# Antibody loop substitutions against a Bacteroidota ubiquitin-like domain-containing protein

The target is a ubiquitin-like domain-containing protein from Bacteroidota: MKKEKITIKVLIENDRIYVDDYNANQKVQVIVNKTLANLNITAEGRELRHEDGEPITDFSKTIEEANIQDGECLRFVKKSTKPDRDKGFA

The starting antibody Fv, numbered sequentially along each chain: VH: QVQLQESGAELMKPGASVKLSCKTSGYSLTNIVLEWLKQRPGHGLEWVGEIFPKDDDTKYNEKFKGRATFTADTSSNMAYMQLSSLTTEDSAIYYCARQVYDYAGAFDYWGQGTSVTVSS VL: DIVMTQSPSSLSVSAGEKVTLSCKSSQSLQQKYDGKNYLAWYQQKPGQAPKLLIYGASTRASGVPDRFTGSGSGTDFTLTISSVQAEDLAVYYCQNTLITPRTFGAGTKLELK

Backbone model:
């Protein structure tokens, strides 16, 4: 049975953290919007990543579609300024 | 300056629905979490739930699930709570309040409260 | 749901006395990643809305006098009023601010002799 409420944490690069509960059918954008509002910070120059460092780039996906797990601590970090030619090196 | 202004007192019959309003000023309603509270004489404070208007993200106390509905009109800085299927147990003062931005969950500004009386 | 237990339910003290109010939670209010305690204290005077006194267990809200001190961690929290004044007559509530539902204690009523 799918869990209706999951806990997601967002760690900002300098150890600030926002923790909240969400439904797996909500968009990732909700996590980002609530984190930014609660910590009074902006998205400019930042990107969202999974706990393992994998980027989350499509905020219109649901939490389930983005494969975000209950209890996961996402990272909200400064974007790299390197040219795009480096993003394929995985 | 931050202010929350609530609607006036309501006299209701059992089984009816009531819609309470909360007008915010001094900040954008869109980017805050707005809280709804109930206070009955002798029962202290009870959390009804909250809304994040930007995403229409709502959370309800299970005690009110299915009877309480939160909405917001960000263009007018108005938030609303509708409570249906009223009983005498719903007679209370209802508050709206705002979360503190720097520390999650605490409520730094409160409305003056709306008295709801449900009697047959 | 986190149950918040306050004690005493009421107390009567003389002006100038030190007062200690207890709040206990059924689960830890300390957030694992930041080590902070998500506990708030409110003051409610008759006929008024509650007013935030303390958040994060120990941080005074803007305009709150220094005589109010919040302390404690985990499941055990204390609000101390170092020298009670007439305007401190109120009911004091503690609140879980860690998770929803954002539950309150039953309150402690402070009266002056």
């Amino acid at each position: 049975m799918k869990k209706e409420k999951i806990t997601i944490k967002v760690l900002i690069e300098n150890d600030r953290i926002y923790v909240d509960d969400y439904n797996a059918n909500q968009k990732v954008q909700v996590i980002v919007n609530k984190t930014l509002a609660n910590l009074n910070i902006t998205a400019e120059g930042r990107e969202l990543r999974h706990e393992d460092g994998e980027p989350i780039t499509d905020f219109s996906k649901t939490i389930e579609e983005a494969n975000i797990q209950d209890g996961e601590c996402l990272r909200f970090v400064k974007k790299s300024t390197k040219p795009d030619r480096d993003k394929g090196f995985a | 300056q931050v202010q929350l202004q609530e609607s006036g007192a309501e006299l209701m019959k059992p089984g009816a629905s009531v819609k309470l309003s909360c007008k915010t000023s001094g900040y954008s309603l869109t980017n805050i979490v707005l809280e709804w509270l109930k206070q009955r004489p002798g029962h202290g404070l009870e959390w009804v739930g909250e809304i994040f208007p930007k995403d229409d993200d709502t959370k309800y106390n299970e005690k009110f699930k299915g009877r309480a509905t939160f909405t917001a009109d960000t263009s007018s800085n108005m938030a609303y709570m509708q409570l249906s299927s009223l009983t005498t147990e719903d007679s209370a003062i209802y508050y709206c309040a705002r979360q503190v931005y720097d520390y999650a969950g605490a409520f730094d500004y409160w409305g003056q409260g709306t008295s709801v009386t449900v009697s047959s | 749901d986190i149950v918040m237990t306050q004690s005493p339910s009421s107390l009567s003290v003389s002006a100038g006395e030190k007062v200690t109010l207890s709040c206990k939670s059924s689960q830890s209010l300390q957030q694992k990643y930041d080590g902070k305690n998500y506990l708030a204290w409110y003051q409610q005077k008759p006929g008024q809305a509650p007013k935030l006194l303390i958040y994060g267990a120990s941080t005074r809200a803007s305009g709150v006098p220094d005589r109010f001190t919040g302390s404690g961690s985990g499941t055990d929290f204390t609000l101390t009023i170092s020298s009670v004044q007439a305007e401190d007559l109120a009911v004091y509530y503690c609140q879980n601010t860690l998770i929803t539902p954002r539950t309150f204690g039953a309150g402690t009523k402070l009266e002056l002799k």

Every structure here is predicted, and every binding outcome is inferred from those models rather than measured.

## Candidate 1: light-chain Y33H and Y38K

With light-chain Y33H and Y38K, predicted binding is greatly diminished. In the parent, here the starting design, light-chain Y33 rests against target K9, I17 and C73, while light-chain Y38 grazes I17. The variant has no reliable pose. A smaller ring and a new charge may both be poor company for the hydrophobic I17.

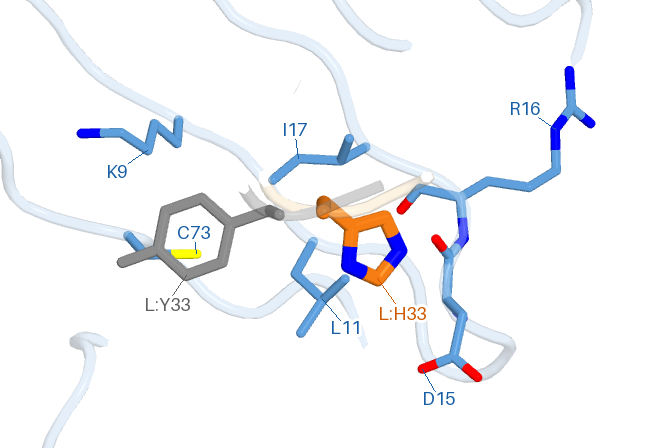
Light-chain Y33H is overlaid on the parent's pose, with the old side chain gray, the new one orange, and target residues including K9, I17 and C73 blue. These views use one predicted model apiece and draw its polar contacts as dashes; the description keeps to bonds found in a majority of the models.

## Candidate 2: heavy-chain D55N and Y101Q

Heavy-chain D55N with Y101Q is predicted to underperform the parent by a wide margin. D55 lies against target helix residues V30 and N33 and hydrogen-bonds to N33, whereas Y101 only brushes target A37 and N38. No dependable complex emerges, and either the lost charge or the lost ring could be responsible.

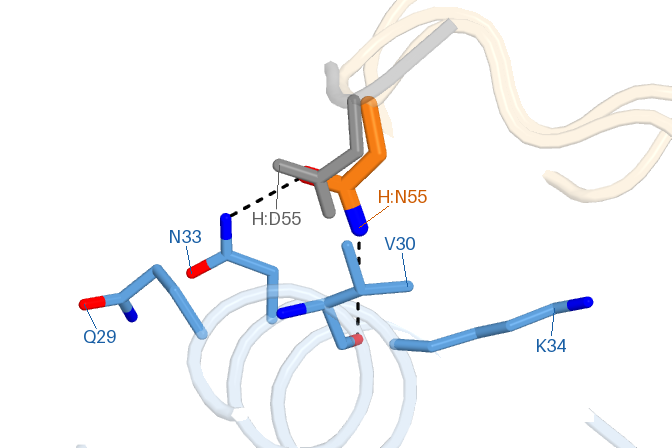
Heavy-chain D55N is shown with target Q29, V30, N33 and K34.

## Candidate 3: heavy-chain N31L and A104L

In the heavy-chain N31L and A104L variant, modelled recognition of the target is much poorer. N31 originally just reaches target A37, and A104 skims target Y18 and N38. Leucines might crowd these spots, but the variant's placement is too uncertain to tell.

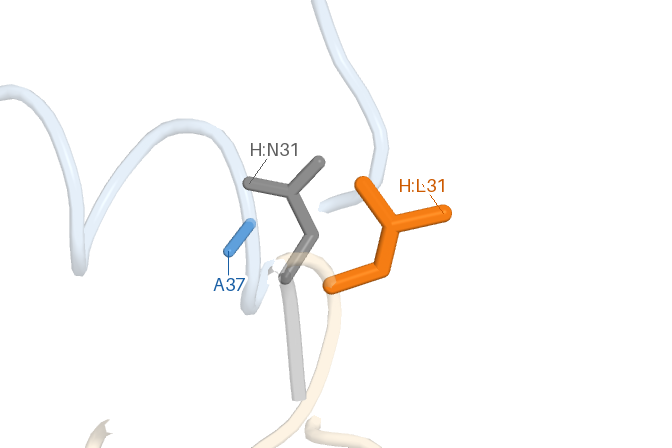
Heavy-chain N31L is overlaid on the parent's pose beside target A37.

## Candidate 4: heavy-chain D102Q and A106S

Relative to the parent, heavy-chain D102Q and A106S are predicted to strongly favor complex formation. D102 makes only glancing contact with target R16 and N38, while the longer, neutral glutamine hydrogen-bonds to the backbone of target L39. Position 106 has no persistent target contact before or after.

Neighboring heavy-chain Y101 now packs against target Y18 and hydrogen-bonds to the backbone of strand residues I17 and V19. This suggests that CDR-H3 seats better as a whole, though neither substitution can take sole credit. This candidate becomes the parent.

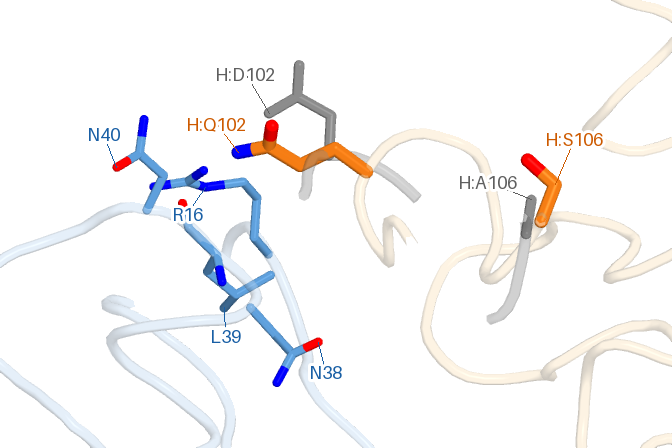
Heavy-chain D102Q and A106S are shown with target R16, N38, L39 and N40.

## Candidate 5: heavy-chain K54R and D55W

With heavy-chain K54R and D55W, predicted binding drops sharply. Both original residues lean on target N33, and D55 adds its hydrogen bond and its contact with target V30. The variant cannot be placed reliably. Arginine keeps the positive charge, so the bulky tryptophan is the likelier culprit, although it is not tested alone.

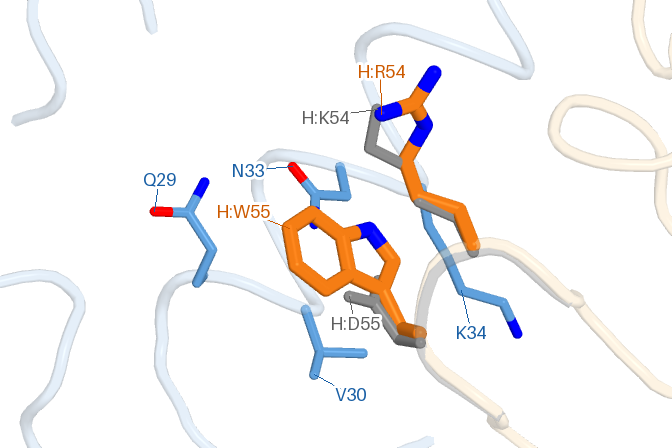
Heavy-chain K54R and D55W are overlaid on the parent's pose near target V30, N33 and K34.

## Candidate 6: heavy-chain F52R and light-chain D34E

Heavy-chain F52R with light-chain D34E falls far short of the parent in the predictions. F52 covers target helix residues N33, K34 and A37, and light-chain D34 touches target I17. No convincing pose remains. Arginine would replace a flat hydrophobic face with a positive charge beside target K34, a plausible mismatch, though the longer glutamate may also contribute.

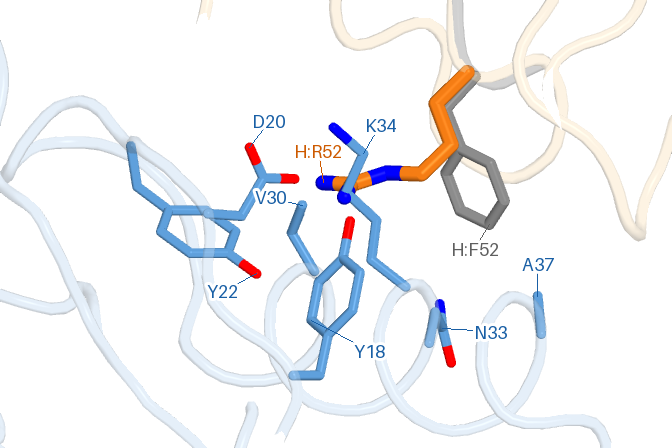
Heavy-chain F52R is overlaid on the parent's pose near target N33, K34 and A37.

## Candidate 7: heavy-chain Q102D and A104P

In the heavy-chain Q102D and A104P variant, predicted recognition is poorer. The restored aspartate trades glutamine's hydrogen bond to target L39 for packing there and a backbone-to-backbone bond with target N38. Proline nestles against target Y18, N38 and L39, where A104 has no lasting contact. Heavy-chain E50 gains a salt bridge to target K34 but also approaches the like-charged D20.

Meanwhile, heavy-chain Y101 picks up target N40 and loses its Y18 packing and its backbone bonds to I17 and V19. Those strand contacts seem to be worth more than everything gained.

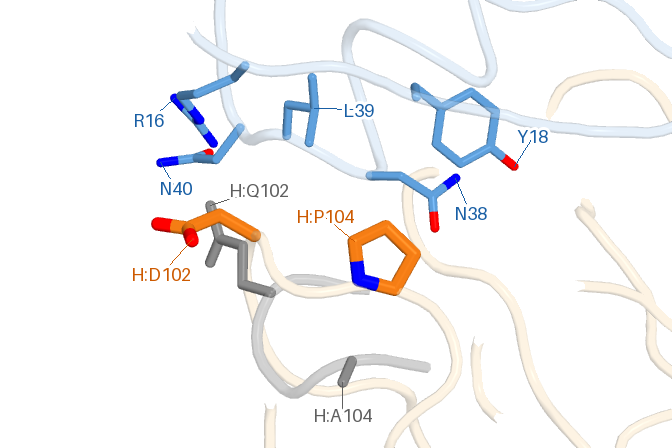
Heavy-chain Q102D and A104P are shown with target Y18, N38, L39 and N40.

## Candidate 8: heavy-chain Y101F and light-chain Y33D

Compared with the parent, heavy-chain Y101F and light-chain Y33D strongly disfavor the modelled complex. Phenylalanine still packs against target Y18, N38 and L39, but it lacks tyrosine's hydroxyl, and the backbone bonds to I17 and V19 disappear. Light-chain D33 keeps contact with target K9 and I17 and adds a salt bridge to K9.

Elsewhere, light-chain T100 gains a hydrogen bond to target D21, and heavy-chain E50 sits near the like-charged target D20. The new polar bonds apparently cannot offset losing the hydroxyl, the light-chain ring, or both.

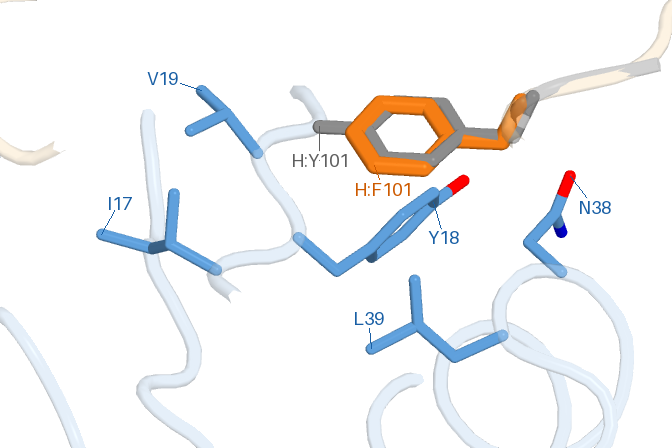
Heavy-chain Y101F is shown with target I17, Y18, V19, N38 and L39.

## Candidate 9: heavy-chain D55K and light-chain T100N

With heavy-chain D55K and light-chain T100N, computed binding is much weaker. In the parent, D55 hydrogen-bonds to target N33 and T100 to target K5. The variant has no trustworthy pose. Reversing the charge near target K34 could be repulsive, and asparagine may not reproduce threonine's bond.

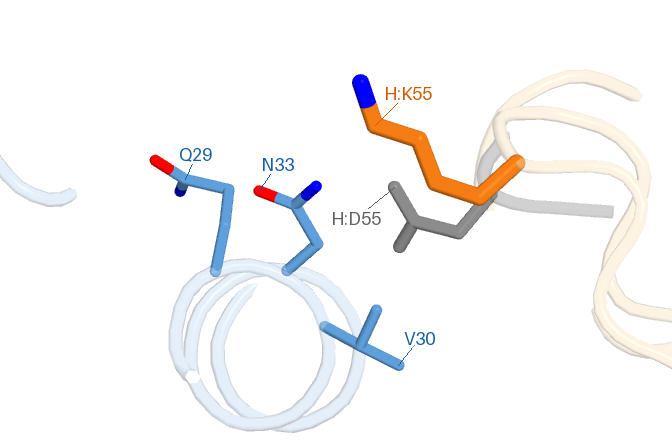
Heavy-chain D55K is overlaid on the parent's pose near target Q29, V30 and N33.

## Candidate 10: heavy-chain V33L and D55P

Heavy-chain V33L with D55P is predicted to trail the parent badly. V33 scarcely reaches target N38, while D55 engages target V30 and N33. The variant finds no clear docking position. Proline has no polar side chain and restricts the backbone, so it may distort CDR-H2, but the leucine's effect cannot be separated out.

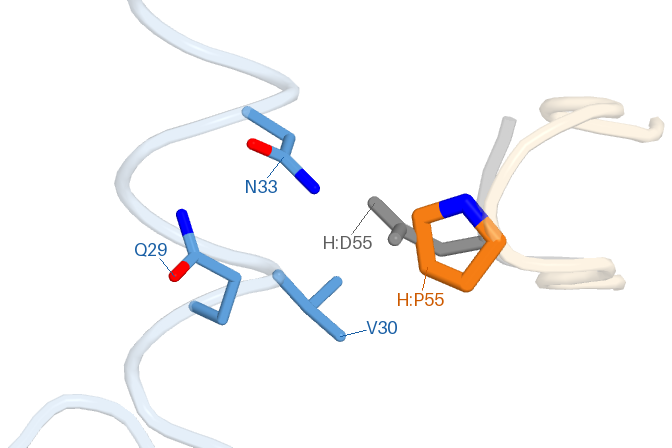
Heavy-chain D55P is overlaid on the parent's pose beside target Q29, V30 and N33.

## Candidate 11: heavy-chain D55N and light-chain T100A

In the heavy-chain D55N and light-chain T100A variant, predicted recognition is far poorer. Alanine cannot make threonine's side-chain hydrogen bonds, which puts the link to target K5 at risk, and asparagine removes the charge beside target V30 and N33. No reliable pose results. D55N has now fared badly with two different partners, which suggests, without proving, that the carboxylate matters.

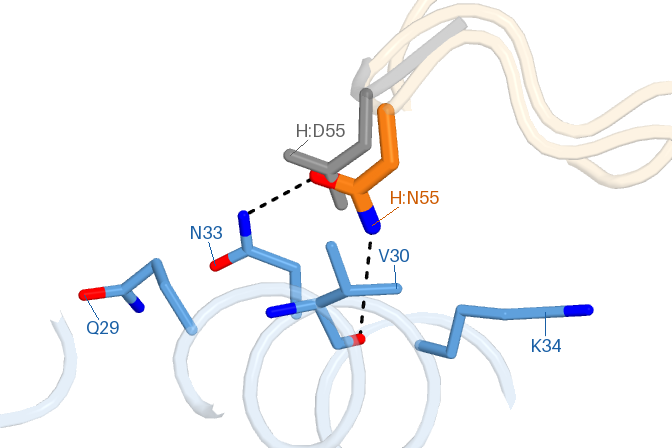
Heavy-chain D55N appears beside target Q29, V30, N33 and K34.

## Candidate 12: heavy-chain N31D and light-chain D34Y

Relative to the parent, heavy-chain N31D and light-chain D34Y are expected to strongly disfavor complex formation. N31 rests on target A37 and D34 on target I17, and the variant's pose is unresolved. A charge beside alanine could be costly, but tyrosine looks reasonable beside isoleucine, so the contacts offer no clear explanation.

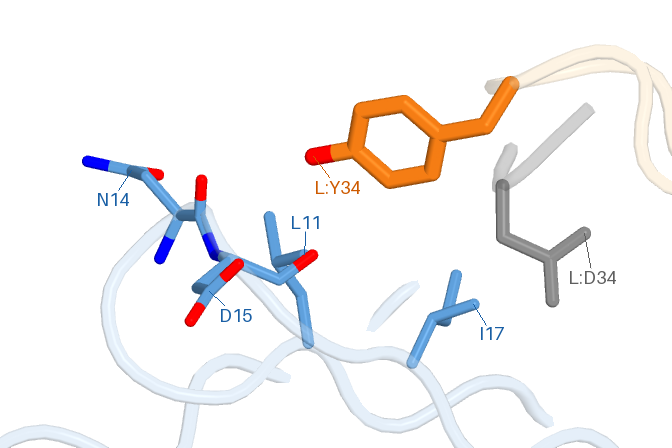
Light-chain D34Y is overlaid on the parent's pose near target L11, N14, D15 and I17.

## Candidate 13: heavy-chain G26S and L29I

With heavy-chain G26S and L29I, predicted binding is enhanced. Neither CDR-H1 position consistently touches the target before or after, although light-chain Y33 gains a hydrogen bond to target K9. Replacing a flexible glycine and reshaping a hydrophobic side chain might steady the loop, but direct contacts do not explain the gain. Both substitutions pass into the new parent.

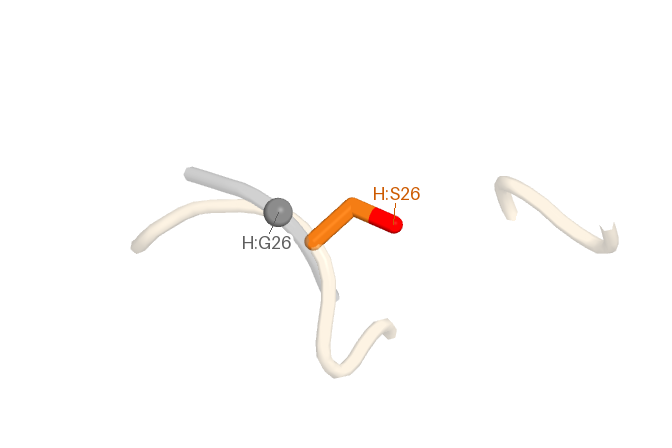
Heavy-chain G26S is shown with no target residue close enough to draw.

## Candidate 14: heavy-chain K59N and light-chain Y33W

Heavy-chain K59N with light-chain Y33W greatly underperforms the parent in the models. K59 forms a salt bridge with target D20 and hydrogen-bonds to the D21 backbone, despite lying near the like-charged K34. Y33 bonds to target K9 and packs against K9 and I17. The variant gives no credible pose. Asparagine cannot keep the salt bridge, and tryptophan adds bulk while dropping the hydroxyl, so either could hurt.

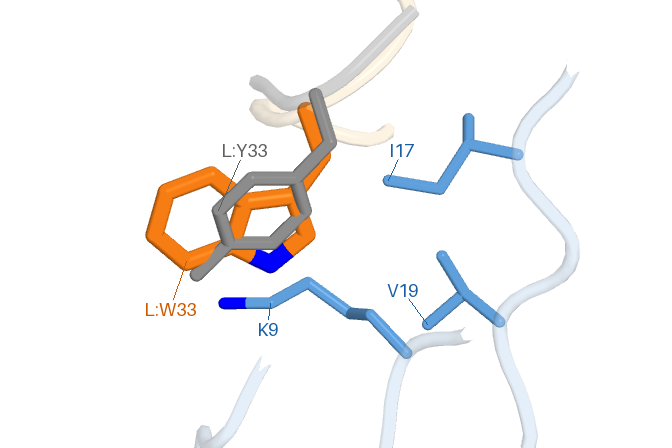
Light-chain Y33W is shown with target K9, I17 and V19.

## Candidate 15: heavy-chain Q102M and Y103K

In the heavy-chain Q102M and Y103K variant, predicted recognition is better. In the current parent, Q102 hydrogen-bonds to the backbone of target N38. Methionine gives up that bond and packs against target L39, a natural partner for a flexible hydrophobic side chain. Position 103 makes no stable contact as either residue, though lysine could help indirectly. This candidate becomes the parent.

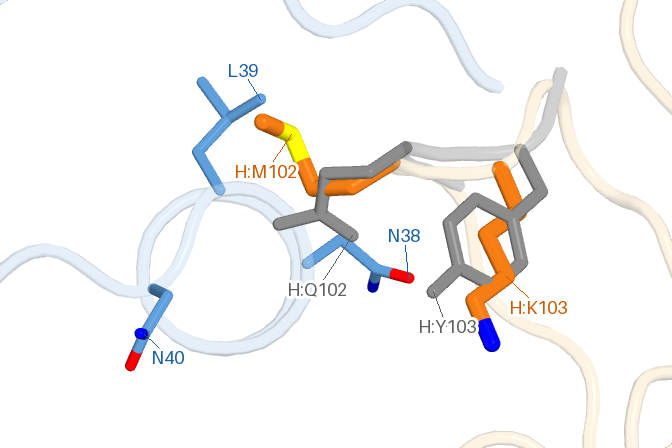
Heavy-chain Q102M and Y103K are shown with target N38, L39 and N40.

## Candidate 16: heavy-chain F52E and light-chain Y33K

Against the parent, heavy-chain F52E and light-chain Y33K are predicted to make complex formation much less favorable. They remove one ring from target N33, K34 and A37 and another from K9 and I17, leaving no well-defined pose. Lysine may repel target K9. Variants with either charge at heavy-chain 52 have now lost, consistent with a need for aromatic packing there.

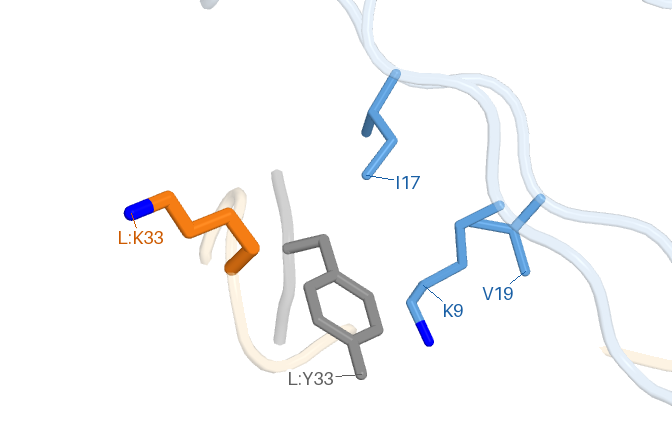
Light-chain Y33K is overlaid on the parent's pose near target K9, I17 and V19.

## Candidate 17: heavy-chain D55L and light-chain Y33F

With heavy-chain D55L and light-chain Y33F, modelled binding is severely diminished. Both roughly preserve size, but neither side chain can make the parent's hydrogen bonds, from D55 to target N33 and from Y33 to target K9. The variant cannot be docked with confidence, suggesting that shape alone is insufficient at one or both sites.

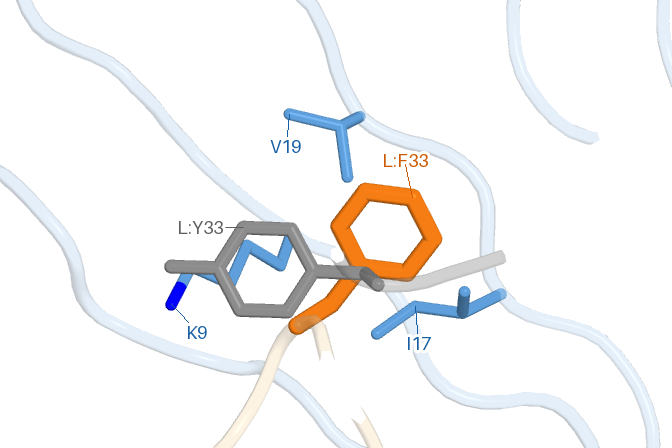
Light-chain Y33F is shown with target K9, I17 and V19.

## Candidate 18: heavy-chain F52A and D57Y

Heavy-chain F52A with D57Y is predicted to fall well below the parent. Alanine removes the ring covering target N33, K34 and A37. Tyrosine replaces an aspartate that hydrogen-bonds to target Q26, touches V30 and forms a salt bridge with K34. No dependable pose survives, plausibly because the helix loses both packing and charge pairing.

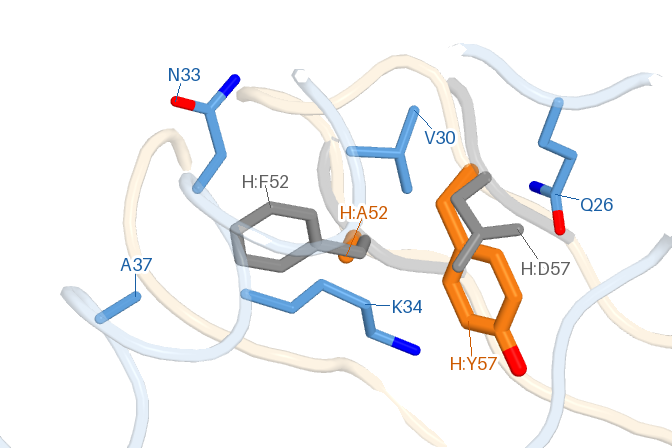
Heavy-chain F52A and D57Y are overlaid on the parent's pose near target Q26, V30, N33, K34 and A37.

## The final design and what the target wants

The best design overall is candidate 15: VH: QVQLQESGAELMKPGASVKLSCKTSSYSITNIVLEWLKQRPGHGLEWVGEIFPKDDDTKYNEKFKGRATFTADTSSNMAYMQLSSLTTEDSAIYYCARQVYMKAGSFDYWGQGTSVTVSS VL: DIVMTQSPSSLSVSAGEKVTLSCKSSQSLQQKYDGKNYLAWYQQKPGQAPKLLIYGASTRASGVPDRFTGSGSGTDFTLTISSVQAEDLAVYYCQNTLITPRTFGAGTKLELK

It carries heavy-chain G26S, L29I, D102M, Y103K and A106S, with the light chain unchanged. It is predicted to bind far better than the start, through a confidently modelled interface.

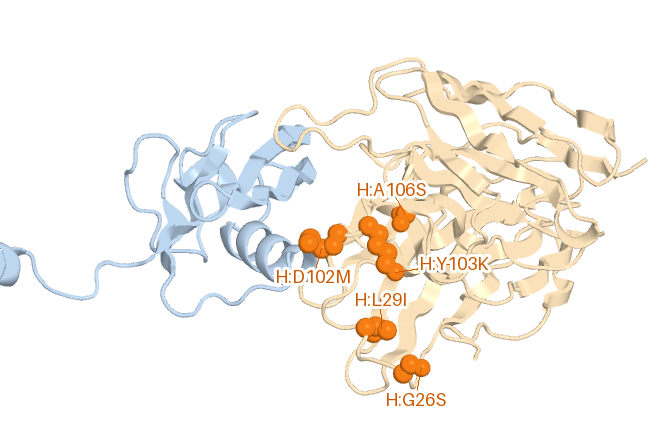
The final complex shows the target in pale blue and the binder in pale orange, with side chains that differ from the start as orange spheres.

Along the target helix, the predictions favor an aromatic heavy-chain F52 over N33, K34 and A37, with short acidic side chains at heavy-chain 55 and 57 facing N33 and K34. Heavy-chain N31 and K54 add packing. Near target L39, the better designs carry a longer, uncharged residue at heavy-chain 102, with methionine in the best.

Along the strands, they favor a positive heavy-chain K59 opposite target D20, plus two tyrosines that both pack and hydrogen-bond. Heavy-chain Y101 engages target Y18 and the I17 and V19 backbone, while light-chain Y33 engages K9 and I17, with light-chain Q31 alongside on V19.

The predictions argue against stripping those rings or hydroxyls, replacing heavy-chain D55, or gaining CDR-H3 packing at the expense of Y101's strand contacts. Because the substitutions come in pairs, each single-position preference remains an inference. Overall, the models favor keeping CDR-H2 and CDR-L1 intact while tuning the residues just beyond heavy-chain Y101 and the non-contacting part of CDR-H1.